# Designing a minibinder against a Cetobacterium RelE/ParE toxin

The target is a type II toxin-antitoxin system RelE/ParE family toxin from Cetobacterium.

Target sequence: MKKELEFAYSKKSDKFFTKNENIREIFVENIISIERGNCNIDVKLLKGYKDLFRMRIRDYRIIYKVVDGELIIIEVLLAGNRGDIYKKI

Starting binder: EFYYLQFGGMLIDIIAFEDTNGIPMTYIEFENAKTEEDIEKAVEIIKEAAPKAKIVDVDIKDEEIREEVAKRLKELGYPAEVEDGDIVLINENQ

Predicted complex (target, then binder):
Amino acid sequence: MKKELEFAYSKKSDKFFTKNENIREIFVENIISIERGNCNIDVKLLKGYKDLFRMRIRDYRIIYKVVDGELIIIEVLLAGNRGDIYKKI
Amino acid sequence: EFYYLQFGGMLIDIIAFEDTNGIPMTYIEFENAKTEEDIEKAVEIIKEAAPKAKIVDVDIKDEEIREEVAKRLKELGYPAEVEDGDIVLINENQ
């Protein structure tokens, strides 16, 4: 990796990852893998905004921003999962 | 904010958030959309989301369902465009 990576977590995403550390580990590993050129990660650029991404890990969704300057900063805005119960409509 | 809805066999994940500049955005993912009723419900859900966000990004993996939903949104006057496999609505009034 030519540039250093740094992670910044919003208050909400930090709370979520504190309760779901295994998912944080997978998220971090996936980001590193993407930066090395691997394309098997379920990541998607959200349309209408040029630097927002959604990563899927099983039932988990992570919304993050990539800031590419002197180092690459991954700003995690929100993270969550489906849970067991959908509201029927 | 995450919202998890189910209509018959169709699963709906709604992620409503603000970017770092405070701009409201909504991402909606529809899974297992199959029927005419599913299409009608998806259109209804997207219509409800449209005034609440600057950008609504809709992920429907089935191309035929996606195109029909986008077509109906356009017929109703919404600024829906298909962009790289997503339906994107940009609300100029936000």

Every structure and change in binding described here is computed, not measured.

## The first strand and its neighbours

The binder's Leu5, in strand 1, packs against target Lys87 and Ile89. How would L5Q change engagement with the target?

Result: Predicted engagement is about unchanged, so the starting design remains the parent sequence. Gln5 finds no steady partner, but binder Glu1 and Tyr3 pick up contacts that may offset the loss.

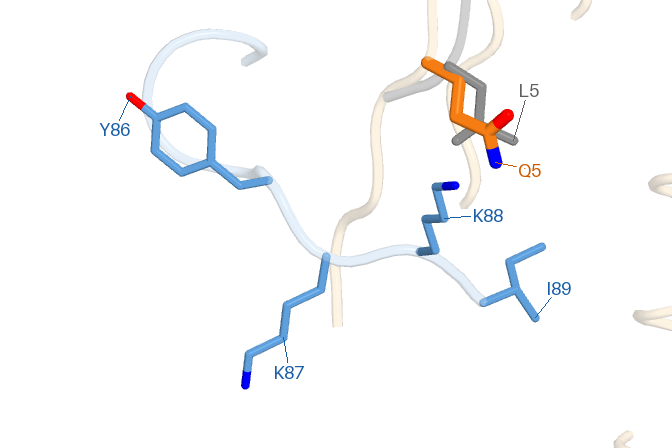
L5Q beside target Tyr86, Lys87, Lys88 and Ile89, with the old side chain gray, the new one orange and target residues blue. Only one of the repeated predictions is pictured each time, with dashes for its possible hydrogen bonds; the text follows the consensus of the predictions, so the two can differ.

In binder strand 2, Ile15 rests on target Arg61 and Ile63. How is binding affected by I15Q?

Result: Negatively, in the prediction, and the mutation is dropped. Gln15 only grazes those residues and target Leu78. A polar amide is probably a poor substitute for branched hydrocarbon on this largely greasy patch.

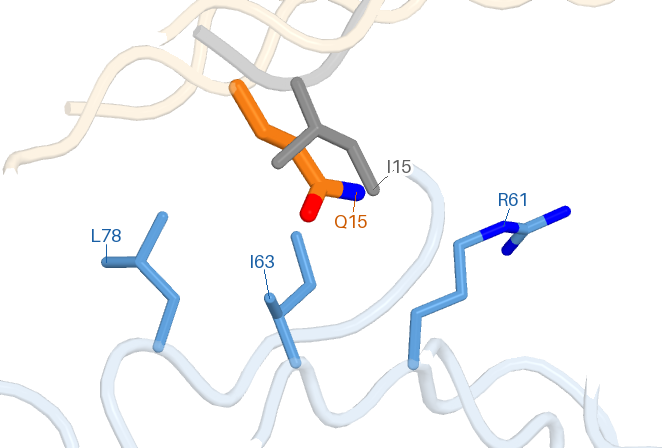
I15Q with target Arg61, Ile63 and Leu78.

Binder Gln6 packs on target Tyr86, while its backbone hydrogen-bonds to Lys87 and Ile89. How should Q6E rank against the parent sequence?

Result: Above it in predicted binding, so Q6E is carried forward. Glu6 keeps those contacts and adds a hydrogen bond to Tyr86, while binder Phe2 and Tyr4 gain backbone bonds to target Ile85. A carboxylate accepts hydrogen bonds well and probably suits this lysine-rich stretch.

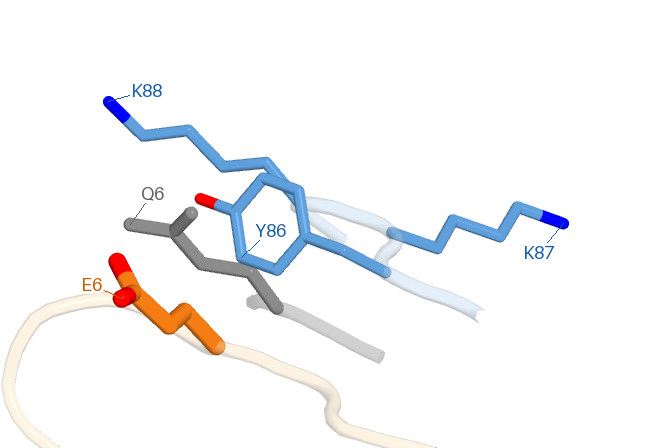
Q6E with target Tyr86, Lys87 and Lys88.

Next along the binder strand, Phe7 leans on target Ile89. What would F7L do to engagement?

Result: It weakens predicted engagement and is not kept. Leu7 has no lasting target contact, and the strand's backbone bonds to target Ile85 disappear. The smaller side chain may not reach far enough to hold the strand in place.

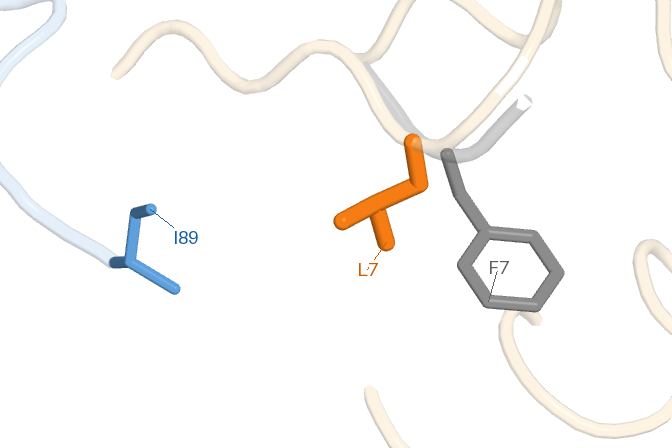
F7L with target Ile89.

## The helix and the strand pairing

Pro51, in the binder's first helix, makes no steady contact with the target. How does binding respond to P51E?

Result: Positively, by prediction, and P51E joins the parent sequence. Glu51 makes no steady contact either, though binder Phe17 now packs on target Leu46 and Leu78. The benefit is presumably indirect: replacing proline may relax the helix, and extra negative charge may complement a basic target.

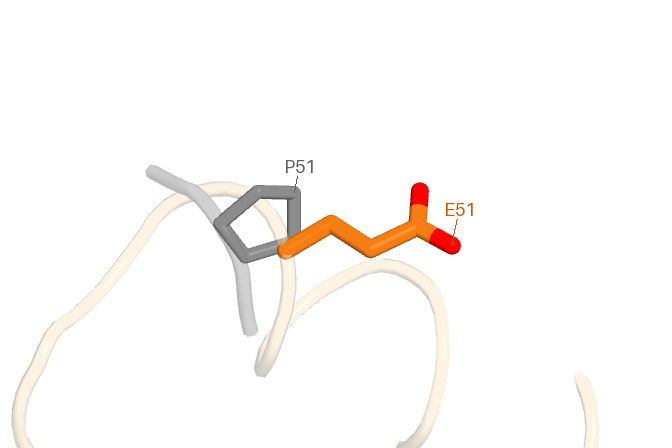
P51E, with no target residue close enough to draw.

Binder Glu6 now hydrogen-bonds to target Tyr86 and packs on both Tyr86 and Lys88. Where should the reversal E6Q rank?

Result: Below the parent sequence in modelled binding, so Glu6 stays. Gln6 loses the Tyr86 hydrogen bond and the Lys88 contact, and the strand's pairing with target Ile85 goes too. Since the two side chains are nearly the same shape, this points to the carboxylate itself.

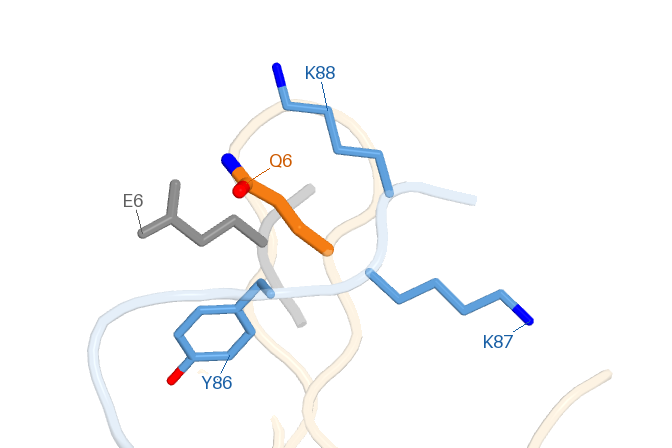
E6Q with target Tyr86, Lys87 and Lys88.

## Charged contacts and the second strand

Asp84, in a binder loop, packs against target Lys47 and forms a salt bridge with it. How would D84Y alter engagement?

Result: Engagement is predicted to weaken, and the mutation is set aside. Tyr84 still lies against the lysine but cannot pair with its charge, which suggests that packing alone is not enough here.

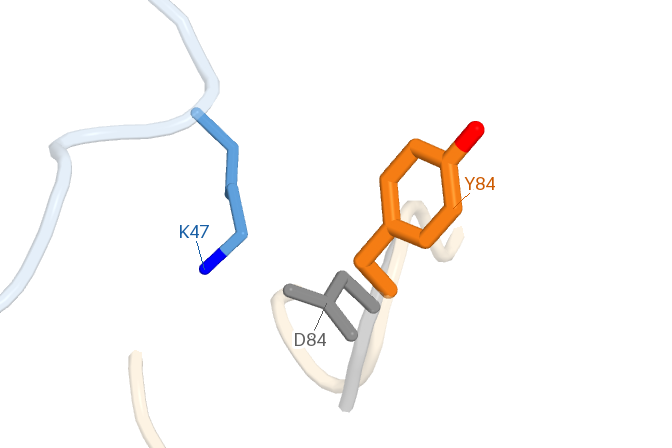
D84Y with target Lys47.

Binder Leu5 packs on target Lys87 and Ile89, and Asp13 in strand 2 forms salt bridges with target Arg61 and Arg82. How is binding affected by L5E/D13E?

Result: Negatively, as computed, and neither mutation is kept. Glu5 merely brushes target Lys88, while Glu13 holds Arg61 but lets go of Arg82. Lost packing or an overlong acid could be responsible, and this step cannot separate them.

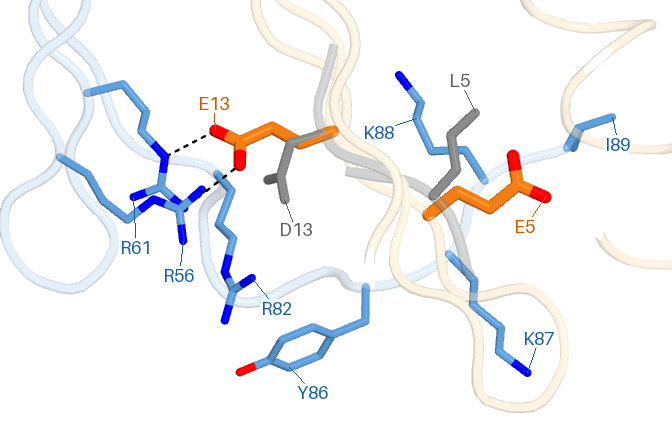
L5E/D13E with target Arg56, Arg61, Arg82 and Tyr86 through Ile89.

Glu18, in binder strand 2, has only glancing contact with target Leu77. How should E18K be ranked?

Result: Level with the parent sequence in predicted binding, so Glu18 stays. Lys18 is just as peripheral, which probably explains why reversing the charge matters so little.

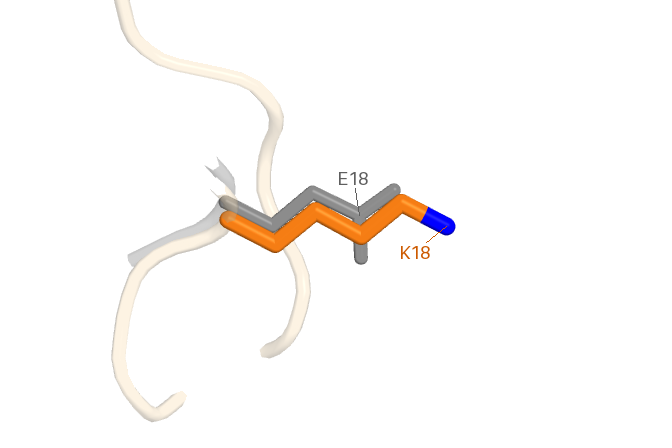
E18K, with no target residue near enough to show.

Binder Phe2 packs on target Arg61, Leu78, Ala79 and Gly80 and shares a backbone bond with Ile85, whereas Ala50, in the binder's helix, has no steady target contact. How would F2I/A50Y change engagement?

Result: It strengthens predicted engagement, and both mutations are carried forward. Ile2 keeps Arg61, Leu78 and Gly80 and adds Arg82, giving up Ala79 and the Ile85 bond. Tyr50 makes no steady contact. Isoleucine may fit the site better, or tyrosine may steady the binder's fold, but neither is tested alone.

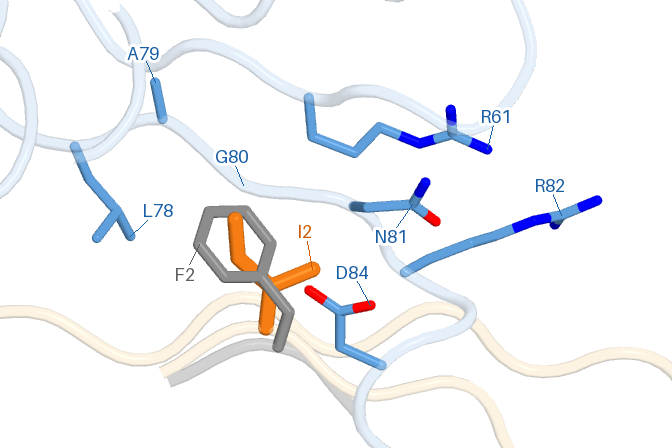
F2I with target Arg61, Leu78, Ala79, Gly80 and Arg82.

## Across the binder's sheet

Binder Glu6 hydrogen-bonds to target Tyr86 and packs on Lys88, while Glu31 in strand 3 forms a salt bridge with target Arg56. What happens to binding with E6L/E31Y?

Result: Predicted binding falls sharply, and the pair is discarded. Leu6 still packs on Tyr86 but loses the hydrogen bond to it and the Lys88 contact. Tyr31 offers Arg56 a hydrogen bond in place of a charge pair. Removing acids from a basic surface is probably costly, though each mutation's share is unknown.

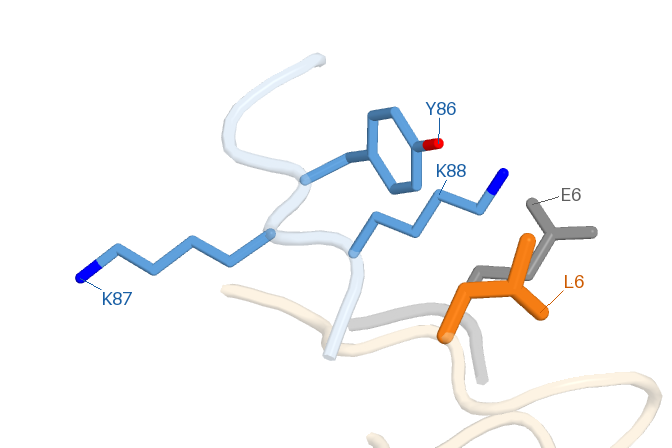
E6L with target Tyr86, Lys87 and Lys88.

Asp57, in binder strand 4, packs on target Lys47 and hydrogen-bonds to its backbone. Where does D57Y rank?

Result: Below the parent sequence in expected binding, so it is dropped. Tyr57 keeps the backbone bond and packs on target Leu46 and Gly48, but binder Phe17 and Met25 lose their hold on Leu46. The ring may displace useful neighbours, and it also removes an acid near Lys47.

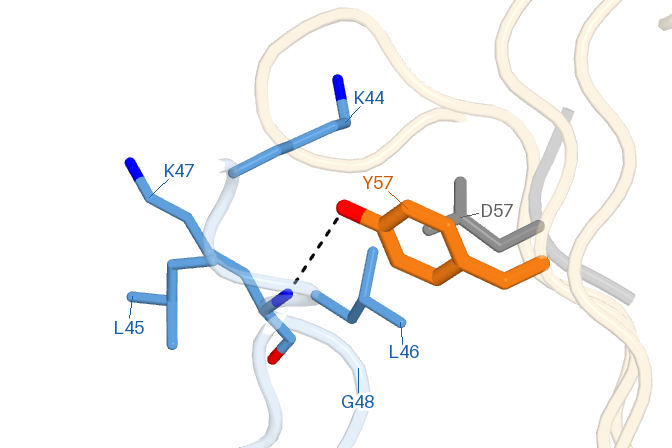
D57Y with target Lys44 through Gly48.

Binder Glu6 engages target Tyr86 and Lys88 and pairs with the backbone of Lys87 and Ile89, while Phe7 packs on Ile89. How would E6V/F7E affect engagement?

Result: It greatly weakens predicted engagement, and the parent sequence stands. Val6 packs on target Ile85 instead, Glu7 has no steady partner, and binder Tyr3 moves from Ile85 to Ile89. With backbone bonds lost as well, the strand appears to have left its original alignment, though neither mutation can be singled out.

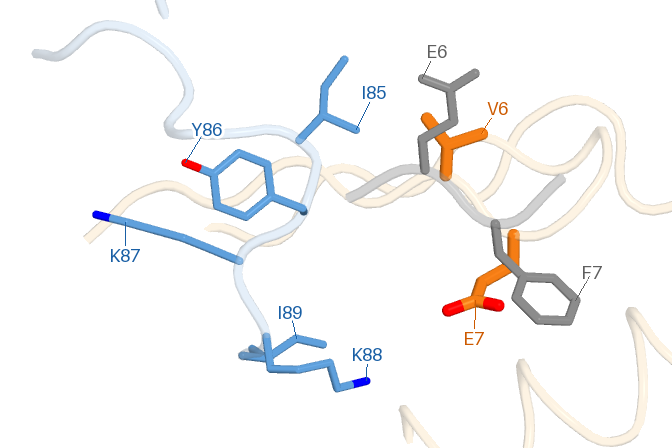
E6V/F7E with target Ile85 through Ile89.

Binder Tyr3 packs on target Ile85, and Ala16 in strand 2 just skims target Leu78. How is binding affected by Y3F/A16I?

Result: Negatively, in the model, so both are left behind. Phe3 and Ile16 make much the same contacts as before. Binder Thr20 slips off target Leu77 and Met25 trades target Leu46 for Leu52, but the contacts give no clear explanation.

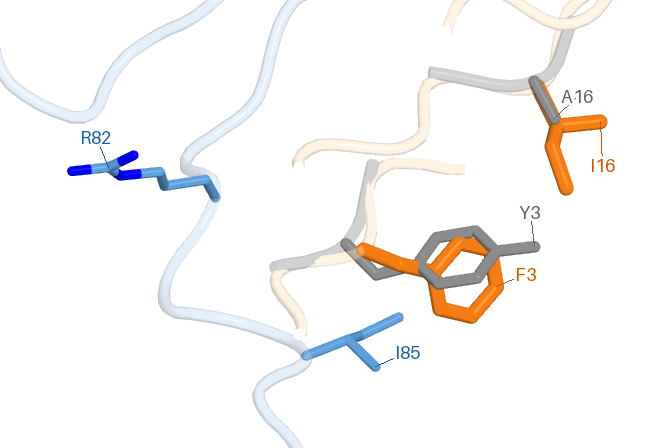
Y3F/A16I with target Arg82 and Ile85.

## Individual side chains on strands 1 and 2

Binder Glu6 packs on target Tyr86 and Lys88 and hydrogen-bonds to the tyrosine. How should E6H rank?

Result: Far below the parent sequence in predicted binding, and it is not adopted. His6 preserves the packing and its backbone pairing but lacks the Tyr86 hydrogen bond and the negative charge. As with glutamine, filling the space seems insufficient without the carboxylate.

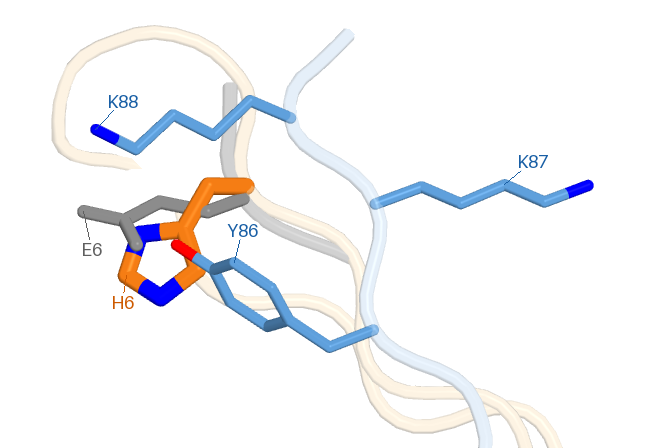
E6H with target Tyr86, Lys87 and Lys88.

Binder Glu18 sits at the fringe of the interface, just reaching target Leu77. What would E18F do to engagement?

Result: It weakens computed engagement, so Glu18 remains. Phe18 hardly contacts Leu77 either, while binder Thr20 loses that residue and Met25 loses target Leu46. Lysine was tolerated here, so lost charge is an unlikely cause. A bulky hydrophobic ring may instead disturb the local structure.

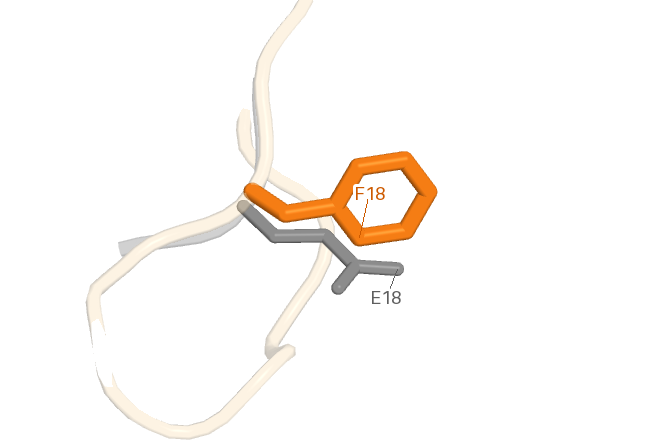
E18F, with no target residue within drawing range.

Binder Asp13 forms salt bridges with target Arg61 and Arg82. How does binding fare with D13S?

Result: Much worse, by prediction, and the mutation is dropped. Ser13 scarcely reaches either arginine, and binder Ile2 loses its packing on both. Aspartate probably balances their charges and also positions them for its neighbour, which a small neutral side chain cannot do.

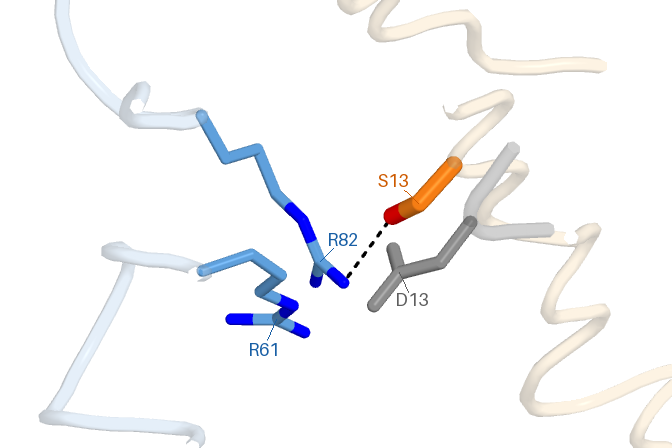
D13S with target Arg61 and Arg82.

Binder Leu5 lies against target Lys87 and Ile89. Where should L5S rank?

Result: Far below the parent sequence in predicted binding, so Leu5 stays. Ser5 only brushes target Tyr86 and Ile89, and binder Tyr4 and Glu6 lose backbone bonds to the target. Glutamine was tolerated in the starting design, so polarity alone is an unlikely explanation. Serine may be too small to support the strand pairing.

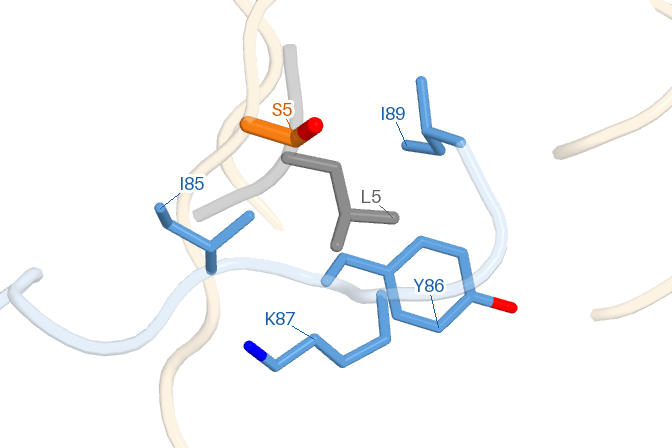
L5S with target Ile85, Tyr86, Lys87 and Ile89.

## What this target wants from a binder

The best design overall carries F2I/Q6E/A50Y/P51E. Its modelled interface is confident, and it is predicted to bind far better than the starting design.

Final binder: EIYYLEFGGMLIDIIAFEDTNGIPMTYIEFENAKTEEDIEKAVEIIKEAYEKAKIVDVDIKDEEIREEVAKRLKELGYPAEVEDGDIVLINENQ

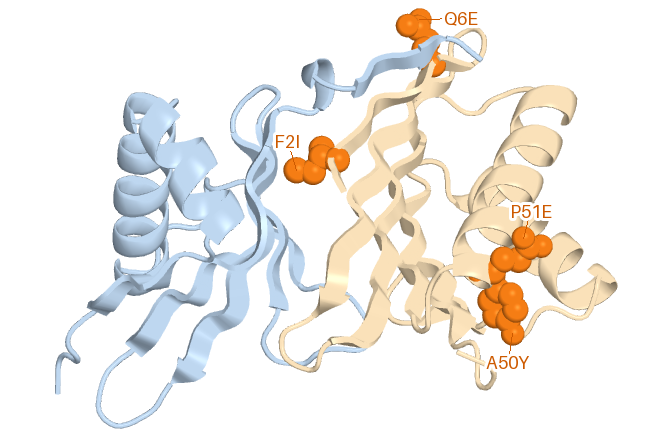
The final complex, with the target pale blue, the binder pale orange and the side chains that differ from the start as orange spheres.

The predictions favor a binder whose first strand pairs with the backbone of target Ile85, Lys87 and Ile89. Along that binder strand they prefer glutamate at position 6 to bond with target Tyr86, phenylalanine over leucine at 7, and a side chain larger than serine at 5. In strand 2, hydrophobic Ile15 suits the patch at target Arg61 and Ile63.

They also favor acids facing the target's basic residues: binder Asp13 for Arg61 and Arg82, and Asp84 and Asp57 for Lys47. Binder Glu31 pairs with target Arg56, though it is never tested alone. Away from the interface, binder Glu51 is preferred to proline, while Ile2 and Tyr50 are supported only as a pair.

The changes to avoid, on these predictions, are neutralizing the interface acids, shrinking the side chains that support the strand pairing, and placing aromatic rings at binder positions 18, 57 or 84.